Side-chain swaps in an antibody Fv against a thioesterase family protein

The target was a thioesterase family protein from Erysipelotrichaceae.

Target sequence: MELYSVIYRTVEAENLAMVMKSGDLPVLATPQMIAWMEEASCKIAQTKEGYNTVGISMNVSHDAPSPLHARIRIVSHLLEVQGKIYTFEVSAYCGDTCIGKGVHKRAAVNRERFMAKLN

Starting Fv, with VH and VL each numbered sequentially: VH: EVQLVESGAEVVKPGASVKMSCKASGYTFTDYWMHWIKQTPGQGLEWIGAIKPGDGAFSYTQKFKVKATLTSDKSSSTAYMQLSSLTSEDSAVYFCARLYERFKNSGDYWGQGTSVTVSS VL: DIVMTQSPASLTVSLGQRATISCRASKSVIHLDDNYLHWYQQRPGQPPKLLIYLASKLASGVPARFNGSGSGTDFTLNIHPVEEEDAATYYCQHAHPPDYTFGSGTKLEIK

Predicted starting complex, target first:
Amino acid sequence: MELYSVIYRTVEAENLAMVMKSGDLPVLATPQMIAWMEEASCKIAQTKEGYNTVGISMNVSHDAPSPLHARIRIVSHLLEVQGKIYTFEVSAYCGDTCIGKGVHKRAAVNRERFMAKLN
Amino acid sequence: EVQLVESGAEVVKPGASVKMSCKASGYTFTDYWMHWIKQTPGQGLEWIGAIKPGDGAFSYTQKFKVKATLTSDKSSSTAYMQLSSLTSEDSAVYFCARLYERFKNSGDYWGQGTSVTVSS
Amino acid sequence: DIVMTQSPASLTVSLGQRATISCRASKSVIHLDDNYLHWYQQRPGQPPKLLIYLASKLASGVPARFNGSGSGTDFTLNIHPVEEEDAATYYCQHAHPPDYTFGSGTKLEIK
């Protein structure tokens, strides 16, 4: 089974590195690209009632800049589920150019137990 | 009442393509995966793939990744499957189904099946 | 990929007797403490219908004479007592993420 999620996002002013404080230039912020990769991964991180997945690692490169109003295609591919650990291959594109790629891991957690640890 | 109504039988020539539909009613179309399953006499059930309407999520069995294309139209609550480069091995009944999902803990619903016959 | 092996390919059972169908997965189908193993019934001329989910839970409207058991890799469907309406093909299916696979099927005939 080849399980994928594809989402499209447009670079808006709030997504720029200079606005997000992740750099000084008006280009897509690396953390915003990463957030979109995580969002795409969540759509295919199926668990069961009472559970959610939480991100535990993100190891990606941001290989090309993208300007304001660029349309970004984000792809997540669920490679494996072993125990509670989900492993995704993530990538992002502007047109035909791969602007970033890497590996993301998420863990399934019981919602109530997980949130109770914060109190 | 949940219903999945599939398009009618198709008789097509080798090398052609066919696009079949599955109209859903009685539930929120975009909340559930729509699955496609092939059944041939003597071969049982083969899972083809699934699509989550409006969500951009999809899945294919490796065997069908090139053969099948899954799409949906959320405005009409209709899922589609296109089969390309048809051969006699593609002659089968094709079901759409909303299968059991652990996250939703919900039952299953199946279409009536679309018969595809590839003949010269 | 997880391979599903189902046995027997067919069986014939007298009314009121027990039918036993086996399903084996090449790898464990346990995820978050649930067995992602389901059983389907398909009567002639009809689409399949979910019979048992998560190895042992009866789907809505399924009579108690159907019983699913097993864990991990080895699973069993029992039908007792067998009734005439049980003549059908039965499929096991795993849904352990990210995969879906059906077993080869077992045809049950009633004599």
């Amino acid at each position: 089974m080849e399980l994928y999620s594809v989402i499209y996002r447009t670079v808006e002013a709030e997504n720029l590195a200079m606005v997000m404080k992740s750099g000084d230039l008006p280009v897509l912020a690396t953390p915003q690209m990463i957030a979109w990769m995580e969002e795409a991964s969540c759509k295919i991180a199926q668990t069961k009632e009472g559970y959610n997945t939480v991100g535990i690692s993100m190891n990606v490169s941001h290989d090309a800049p993208s300007p304001l109003h660029a349309r970004i295609r984000i792809v997540s591919h669920l490679l494996e589920v072993q125990g509670k650990i989900y492993t995704f291959e993530v990538s992002a594109y502007c047109g035909d150019t791969c602007i970033g790629k890497g590996v993301h891991k998420r863990a399934a957690v019981n919602r109530e137990r997980f949130m109770a640890k914060l109190n | 009442e949940v219903q999945l109504v599939e398009s009618g039988a198709e008789v097509v020539k080798p090398g052609a393509s066919v696009k079949m539909s599955c109209k859903a009613s009685g539930y929120t179309f975009t909340d559930y995966w729509m699955h496609w399953i092939k059944q041939t006499p003597g071969q049982g059930l083969e899972w083809i793939g699934a699509i989550k309407p409006g969500d951009g999520a999809f899945s294919y069995t490796q065997k069908f990744k090139v053969k099948a294309t899954l799409t949906s139209d959320k405005s009409s609550s209709t899922a589609y499957m296109q089969l390309s480069s048809l051969t006699s091995e593609d002659s089968a009944v094709y079901f759409c189904a909303r299968l059991y999902e652990r996250f939703k803990n919900s039952g299953d619903y199946w279409g009536q099946g679309t018969s595809v016959t590839v003949s010269s | 990929d997880i391979v599903m092996t189902q046995s027997p390919a067919s069986l014939t059972v007298s009314l009121g007797q027990r039918a036993t169908i086996s399903c084996r997965a090449s790898k464990s189908v346990i995820h978050l403490d649930d067995n992602y193993l389901h059983w389907y019934q398909q009567r002639p001329g009809q689409p399949p219908k979910l019979l048992i989910y998560l190895a042992s839970k009866l789907a809505s409207g399924v009579p108690a004479r159907f019983n699913g058991s097993g864990s991990g890799t080895d699973f069993t469907l029992n039908i007792h007592p067998v009734e005439e309406e049980d003549a059908a093909t039965y499929y096991c299916q795993h849904a352990h993420p990210p995969d879906y696979t059906f077993g080869s099927g077992t045809k049950l005939e009633i004599k």

The structures and effects on binding described here were computed, not measured, and are best read as plausible estimates.

The first variant carried VH p.Asp55Thr, in CDR-H2. The aspartate had rested against Lys43 on a target helix and formed a salt bridge with it. Predicted binding was sharply reduced, so the starting design remained the incumbent, the best design so far. No reliable pose emerged for the variant. Threonine is neutral and branches close to the backbone, so the lost charge pairing was a likely cause.

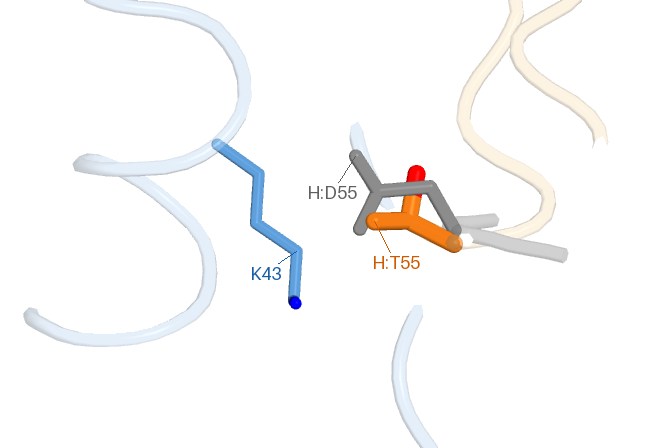
VH p.Asp55Thr beside target Lys43, with the variant laid onto the earlier design's pose, the old side chain in gray, the new one in orange and the target in blue. Each close-up shows one of several predicted models, with close polar atoms joined by dashes; the discussion ignores those that don't recur across predictions.

Further along CDR-H2 came VH p.Ser59Ala. The serine had hydrogen-bonded to the backbone of target Glu2 and touched target Leu3. This variant was predicted to bind more tightly and became the incumbent. Alanine gave up the hydrogen bond but lay against both Met1 and Leu3 of the target. Between these greasy side chains, a methyl group probably fitted better than a hydroxyl, which must shed water to be buried.

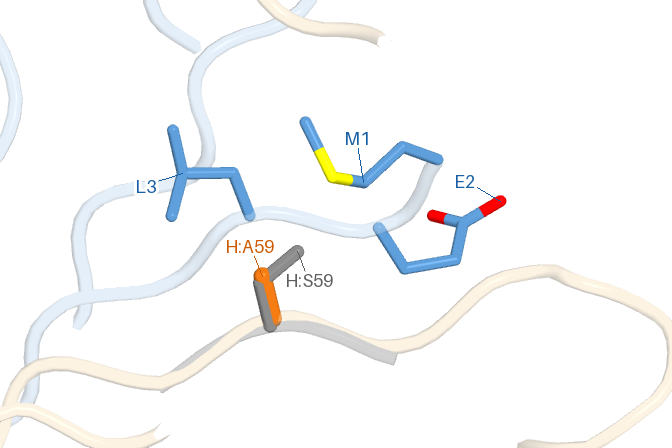
VH p.Ser59Ala with target Met1, Glu2 and Leu3.

Next door, VH p.Phe58Leu replaced a residue that shared a backbone hydrogen bond with target Tyr4 and leaned on target Tyr4 and Val6. The result was expected to be a much weaker binder, and the swap was dropped. The complex could not be modelled with confidence. Leucine is also hydrophobic, but it may have lacked the broad, flat face needed to cover this target strand.

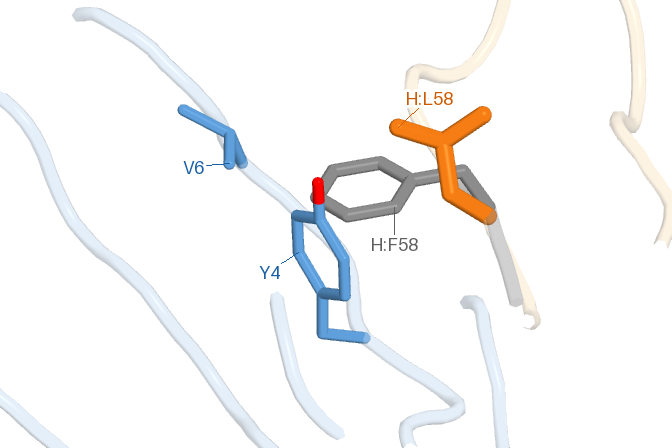
VH p.Phe58Leu with target Tyr4 and Val6.

In CDR-L3, VL p.Pro97Lys changed a proline that sat against target Val81. It underperformed the incumbent in silico by a wide margin. The lysine lay against target Gln46 instead. VL Leu32 gained target Tyr51 but lost Thr47, while VH Ala59 and VL Asp99 lost contacts with target Met1. Such scattered changes suggested that the proline ring had been holding the loop in shape.

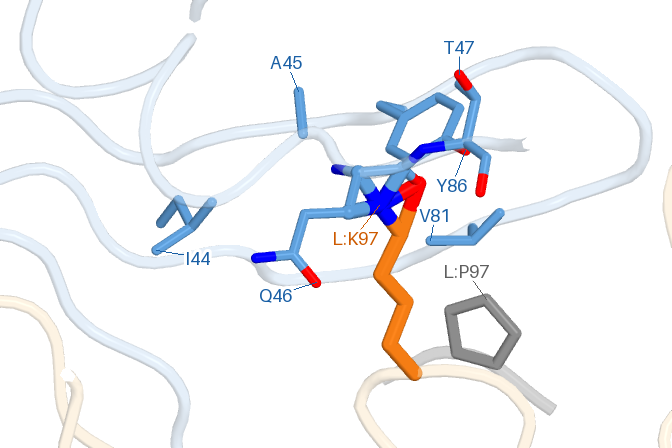
VL p.Pro97Lys among target residues including Gln46, Thr47, Val81 and Tyr86.

One variant combined VL p.Pro97Leu with VL p.Asp99Asn. In the incumbent, the proline met target Val81 and the aspartate hydrogen-bonded to the backbone of target Met1. Predicted binding was reduced, and neither swap was kept. The leucine reached target Leu3, Gln46 and Leu78, and VL Leu32 picked up target Tyr51, but the asparagine only grazed Met1. A looser loop or the lost hydrogen bond could have been responsible, and the pair could not be separated.

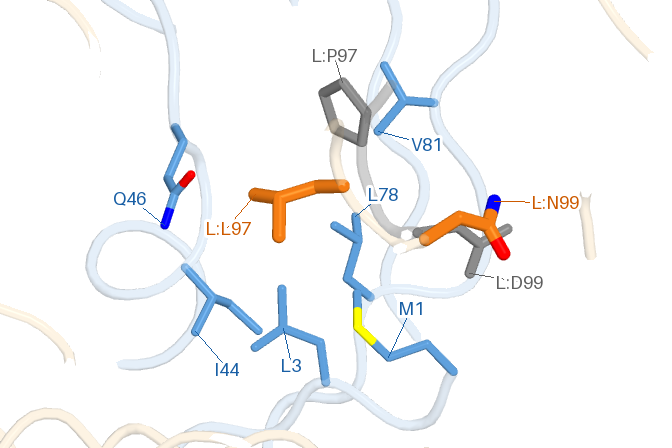
VL p.Pro97Leu and VL p.Asp99Asn with target Met1, Leu3, Gln46, Leu78 and Val81.

Back in CDR-H2, VH p.Ala57Tyr enlarged a residue that had only brushed target Tyr4, Ser5 and Ile44. The swap was predicted to be strongly deleterious and was discarded. With no trustworthy pose to inspect, crowding was only an inference: light contact need not mean room for an aromatic ring.

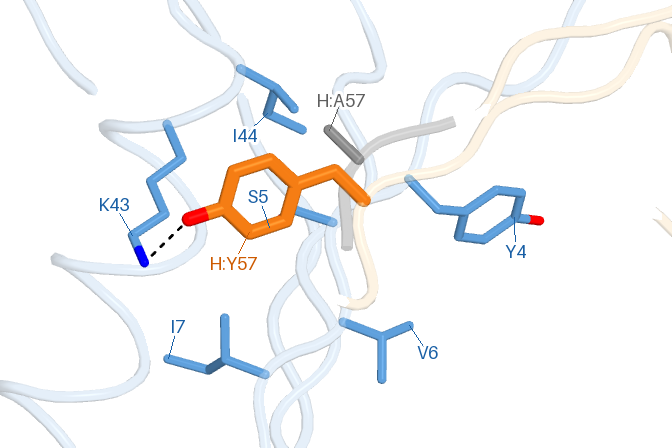
VH p.Ala57Tyr among target residues including Tyr4, Ser5, Lys43 and Ile44.

VL p.Pro98Leu altered the neighboring proline of VL Pro97, one that rested on target Leu78. Predicted binding improved, making this the new incumbent. Leucine kept Leu78 and extended to Glu80 on the same target strand. Its longer nonpolar side chain presumably covered that surface well enough to offset losses elsewhere: VH Ala59 left target Met1, VL Leu32 left target Thr47, and VL His31 lost its hydrogen bond to target Tyr86.

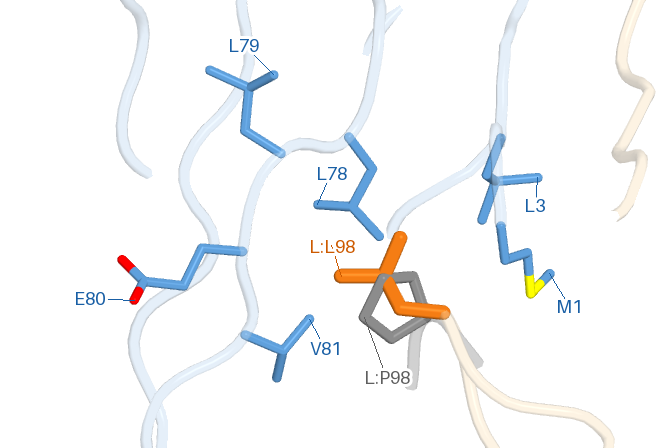
VL p.Pro98Leu with target residues including Leu3, Leu78, Glu80 and Val81.

On this background, VL p.Pro97Lys was tried again, with the proline now lying against target Gln46. The variant was predicted to bind far more weakly and was set aside. This time no dependable pose was found. Changing the adjacent residue had apparently made the loop no more tolerant of a long, flexible side chain here.

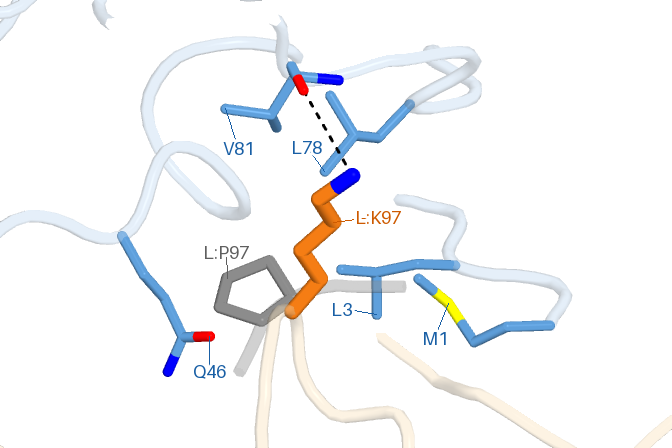
VL p.Pro97Lys with target residues including Leu3, Gln46, Leu78 and Val81.

In CDR-L1, VL p.Leu32Pro replaced a leucine that nestled among target Lys48, Lys84 and Ala108 and hydrogen-bonded through its backbone to Lys48. A large reduction in predicted binding left the incumbent in place. The variant's position on the target was uncertain. Proline is shorter, restricts the backbone and has no amide hydrogen, so it could have spoiled both the packing and the hydrogen bond.

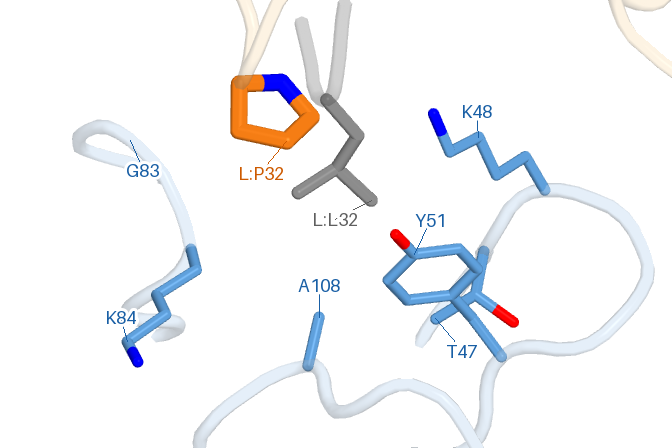
VL p.Leu32Pro with target residues including Lys48, Tyr51, Lys84 and Ala108.

VL p.Pro97Glu put a negative charge in place of the proline beside target Gln46. In silico, it greatly underperformed the incumbent. The glutamate made only glancing contact with target Met1 and Val81. VH Arg102 and VL Leu32 gained contacts with target Thr47, but VL His31, Leu98 and Tyr100 lost target Tyr86, Glu80 and Met1, respectively. Since both charges fared poorly, and the variant containing leucine did too, loss of the compact, rigid ring was the simplest shared explanation.

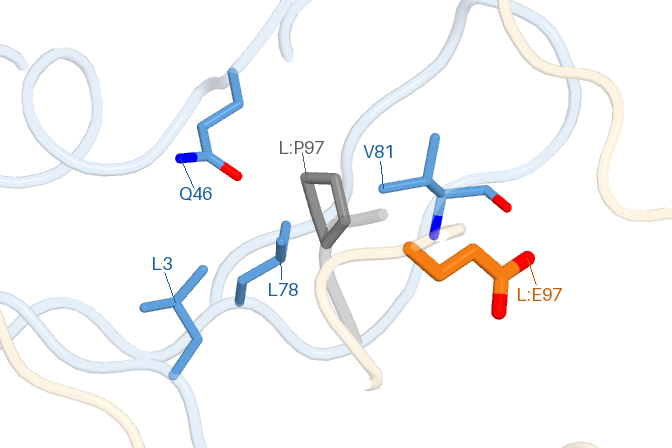
VL p.Pro97Glu with target Leu3, Gln46, Leu78 and Val81.

In CDR-H3, VH p.Arg102Ser and VH p.Asn105Tyr were made together. The arginine had pressed against target Lys48, bringing like charges close, while the asparagine scarcely reached target Glu49. The pair was predicted to be beneficial, and both swaps entered the incumbent. The serine hydrogen-bonded to the backbone of target Thr47 and paired backbone to backbone with target Glu49, whereas the tyrosine found no consistent partner. The contacts lost with VL p.Pro98Leu also returned. Relief of charge repulsion was a plausible reason, although neither swap was tested alone.

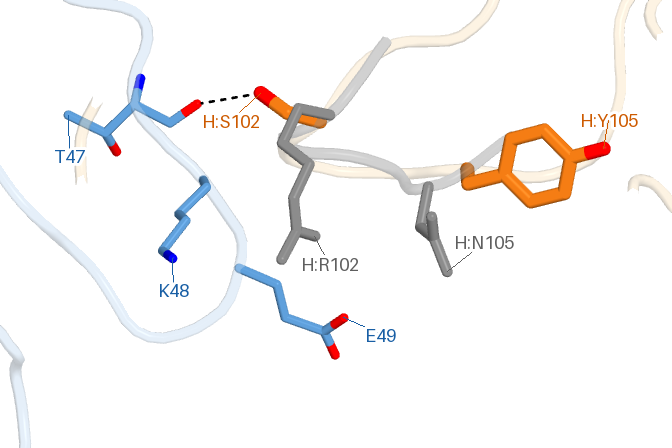
VH p.Arg102Ser and VH p.Asn105Tyr with target Thr47, Lys48 and Glu49.

VL p.Leu98Pro restored the original residue where leucine now spanned target Leu3, Leu78 and Glu80. This variant was expected to be a weaker binder, so leucine stayed. The proline merely skimmed target Met1, Leu79 and Val81, although VH Lys65 gained a hydrogen bond to target Tyr4. The reversal supported the idea that leucine's reach mattered here.

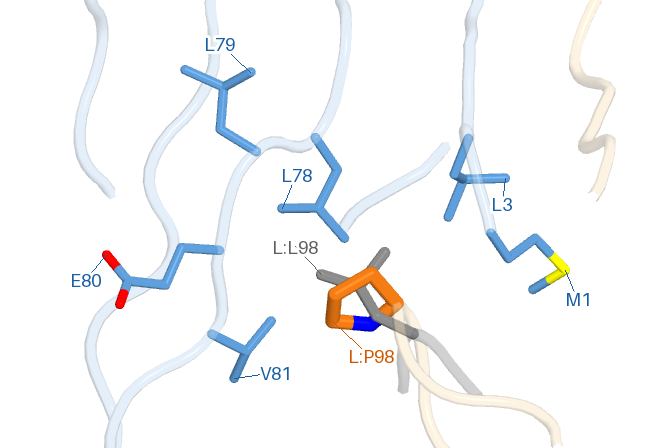
VL p.Leu98Pro with target residues including Leu3, Leu78, Leu79 and Glu80.

VH p.Gly56Ser added a side chain to a CDR-H2 residue whose backbone hydrogen-bonded to that of target Val6. The variant outperformed the incumbent in silico and replaced it. Serine kept the same bond. Elsewhere, VH Tyr60 settled against target Tyr4, VH Lys65 formed a salt bridge with target Glu2, and VL His96 met target Thr47, while VH Phe58 lost target Val6 and VH Ala59 lost target Met1. The serine's own contacts did not explain the gain, though it may have steadied the loop.

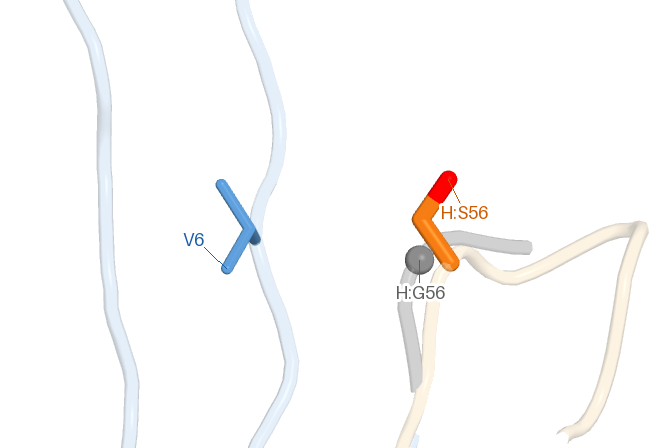
VH p.Gly56Ser with target Val6.

VL p.Leu32Trp enlarged the leucine, which by then touched target Thr47, Lys48, Tyr51, Lys84 and Ala108. Binding was predicted to be weaker, and the swap was not kept. Tryptophan retained the backbone hydrogen bond to target Lys48 and most of the packing, trading target Tyr51 for Tyr86. However, VL His31 lost its hydrogen bond to Tyr86, and VH Lys65 lost target Glu2. The bulky ring may have shifted the Fv. Together with the proline result, this suggested a site suited to leucine's size and shape.

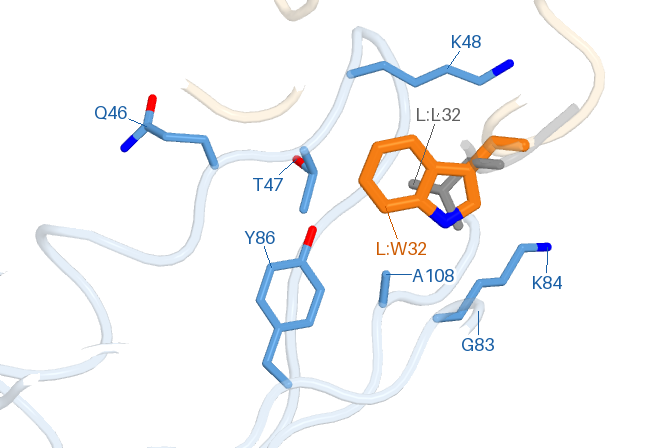
VL p.Leu32Trp with target residues including Thr47, Lys48, Lys84, Tyr86 and Ala108.

The best design overall carried VH p.Gly56Ser, p.Ser59Ala, p.Arg102Ser and p.Asn105Tyr, along with VL p.Pro98Leu. It was predicted to bind far more tightly than the starting Fv, and its interface was modelled with confidence.

Final sequence: VH: EVQLVESGAEVVKPGASVKMSCKASGYTFTDYWMHWIKQTPGQGLEWIGAIKPGDSAFAYTQKFKVKATLTSDKSSSTAYMQLSSLTSEDSAVYFCARLYESFKYSGDYWGQGTSVTVSS VL: DIVMTQSPASLTVSLGQRATISCRASKSVIHLDDNYLHWYQQRPGQPPKLLIYLASKLASGVPARFNGSGSGTDFTLNIHPVEEEDAATYYCQHAHPLDYTFGSGTKLEIK

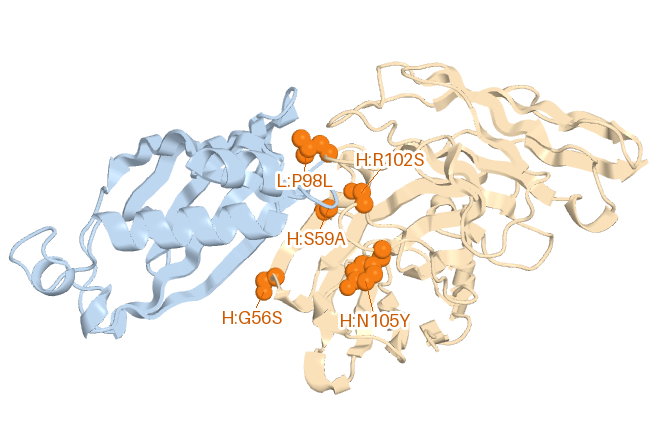
The whole final complex, with the target in pale blue, the Fv in pale orange and the side chains that differ from the start as orange spheres.

Along the target's N-terminal strand, the predictions favored backbone pairing from VH positions 56, 58 and 60 to target Val6, Tyr4 and Glu2. The preferred side chains there were serine at VH 56, a small one at VH 57, an aromatic one at VH 58 and alanine at VH 59, with an acid at VH 55 facing target Lys43. VH Trp33 on target Leu3, and VH Trp47 and VL Tyr100 on target Met1, supplied further packing, though they were never varied.

Around target Lys48, the predictions favored leucine at VL 32 and a small, uncharged residue at VH 102, the latter tested only alongside VH Tyr105. The salt bridge from VL Asp34 to that lysine was present in both the starting and final designs. By target Leu78 to Val81, the favored combination was proline at VL 97 followed by leucine at VL 98. They argued against losing the acid at VH 55 or the ring at VH 58, adding bulk at VH 57, placing proline or tryptophan at VL 32, introducing either charge at VL 97 and, more tentatively, keeping a positive charge beside target Lys48.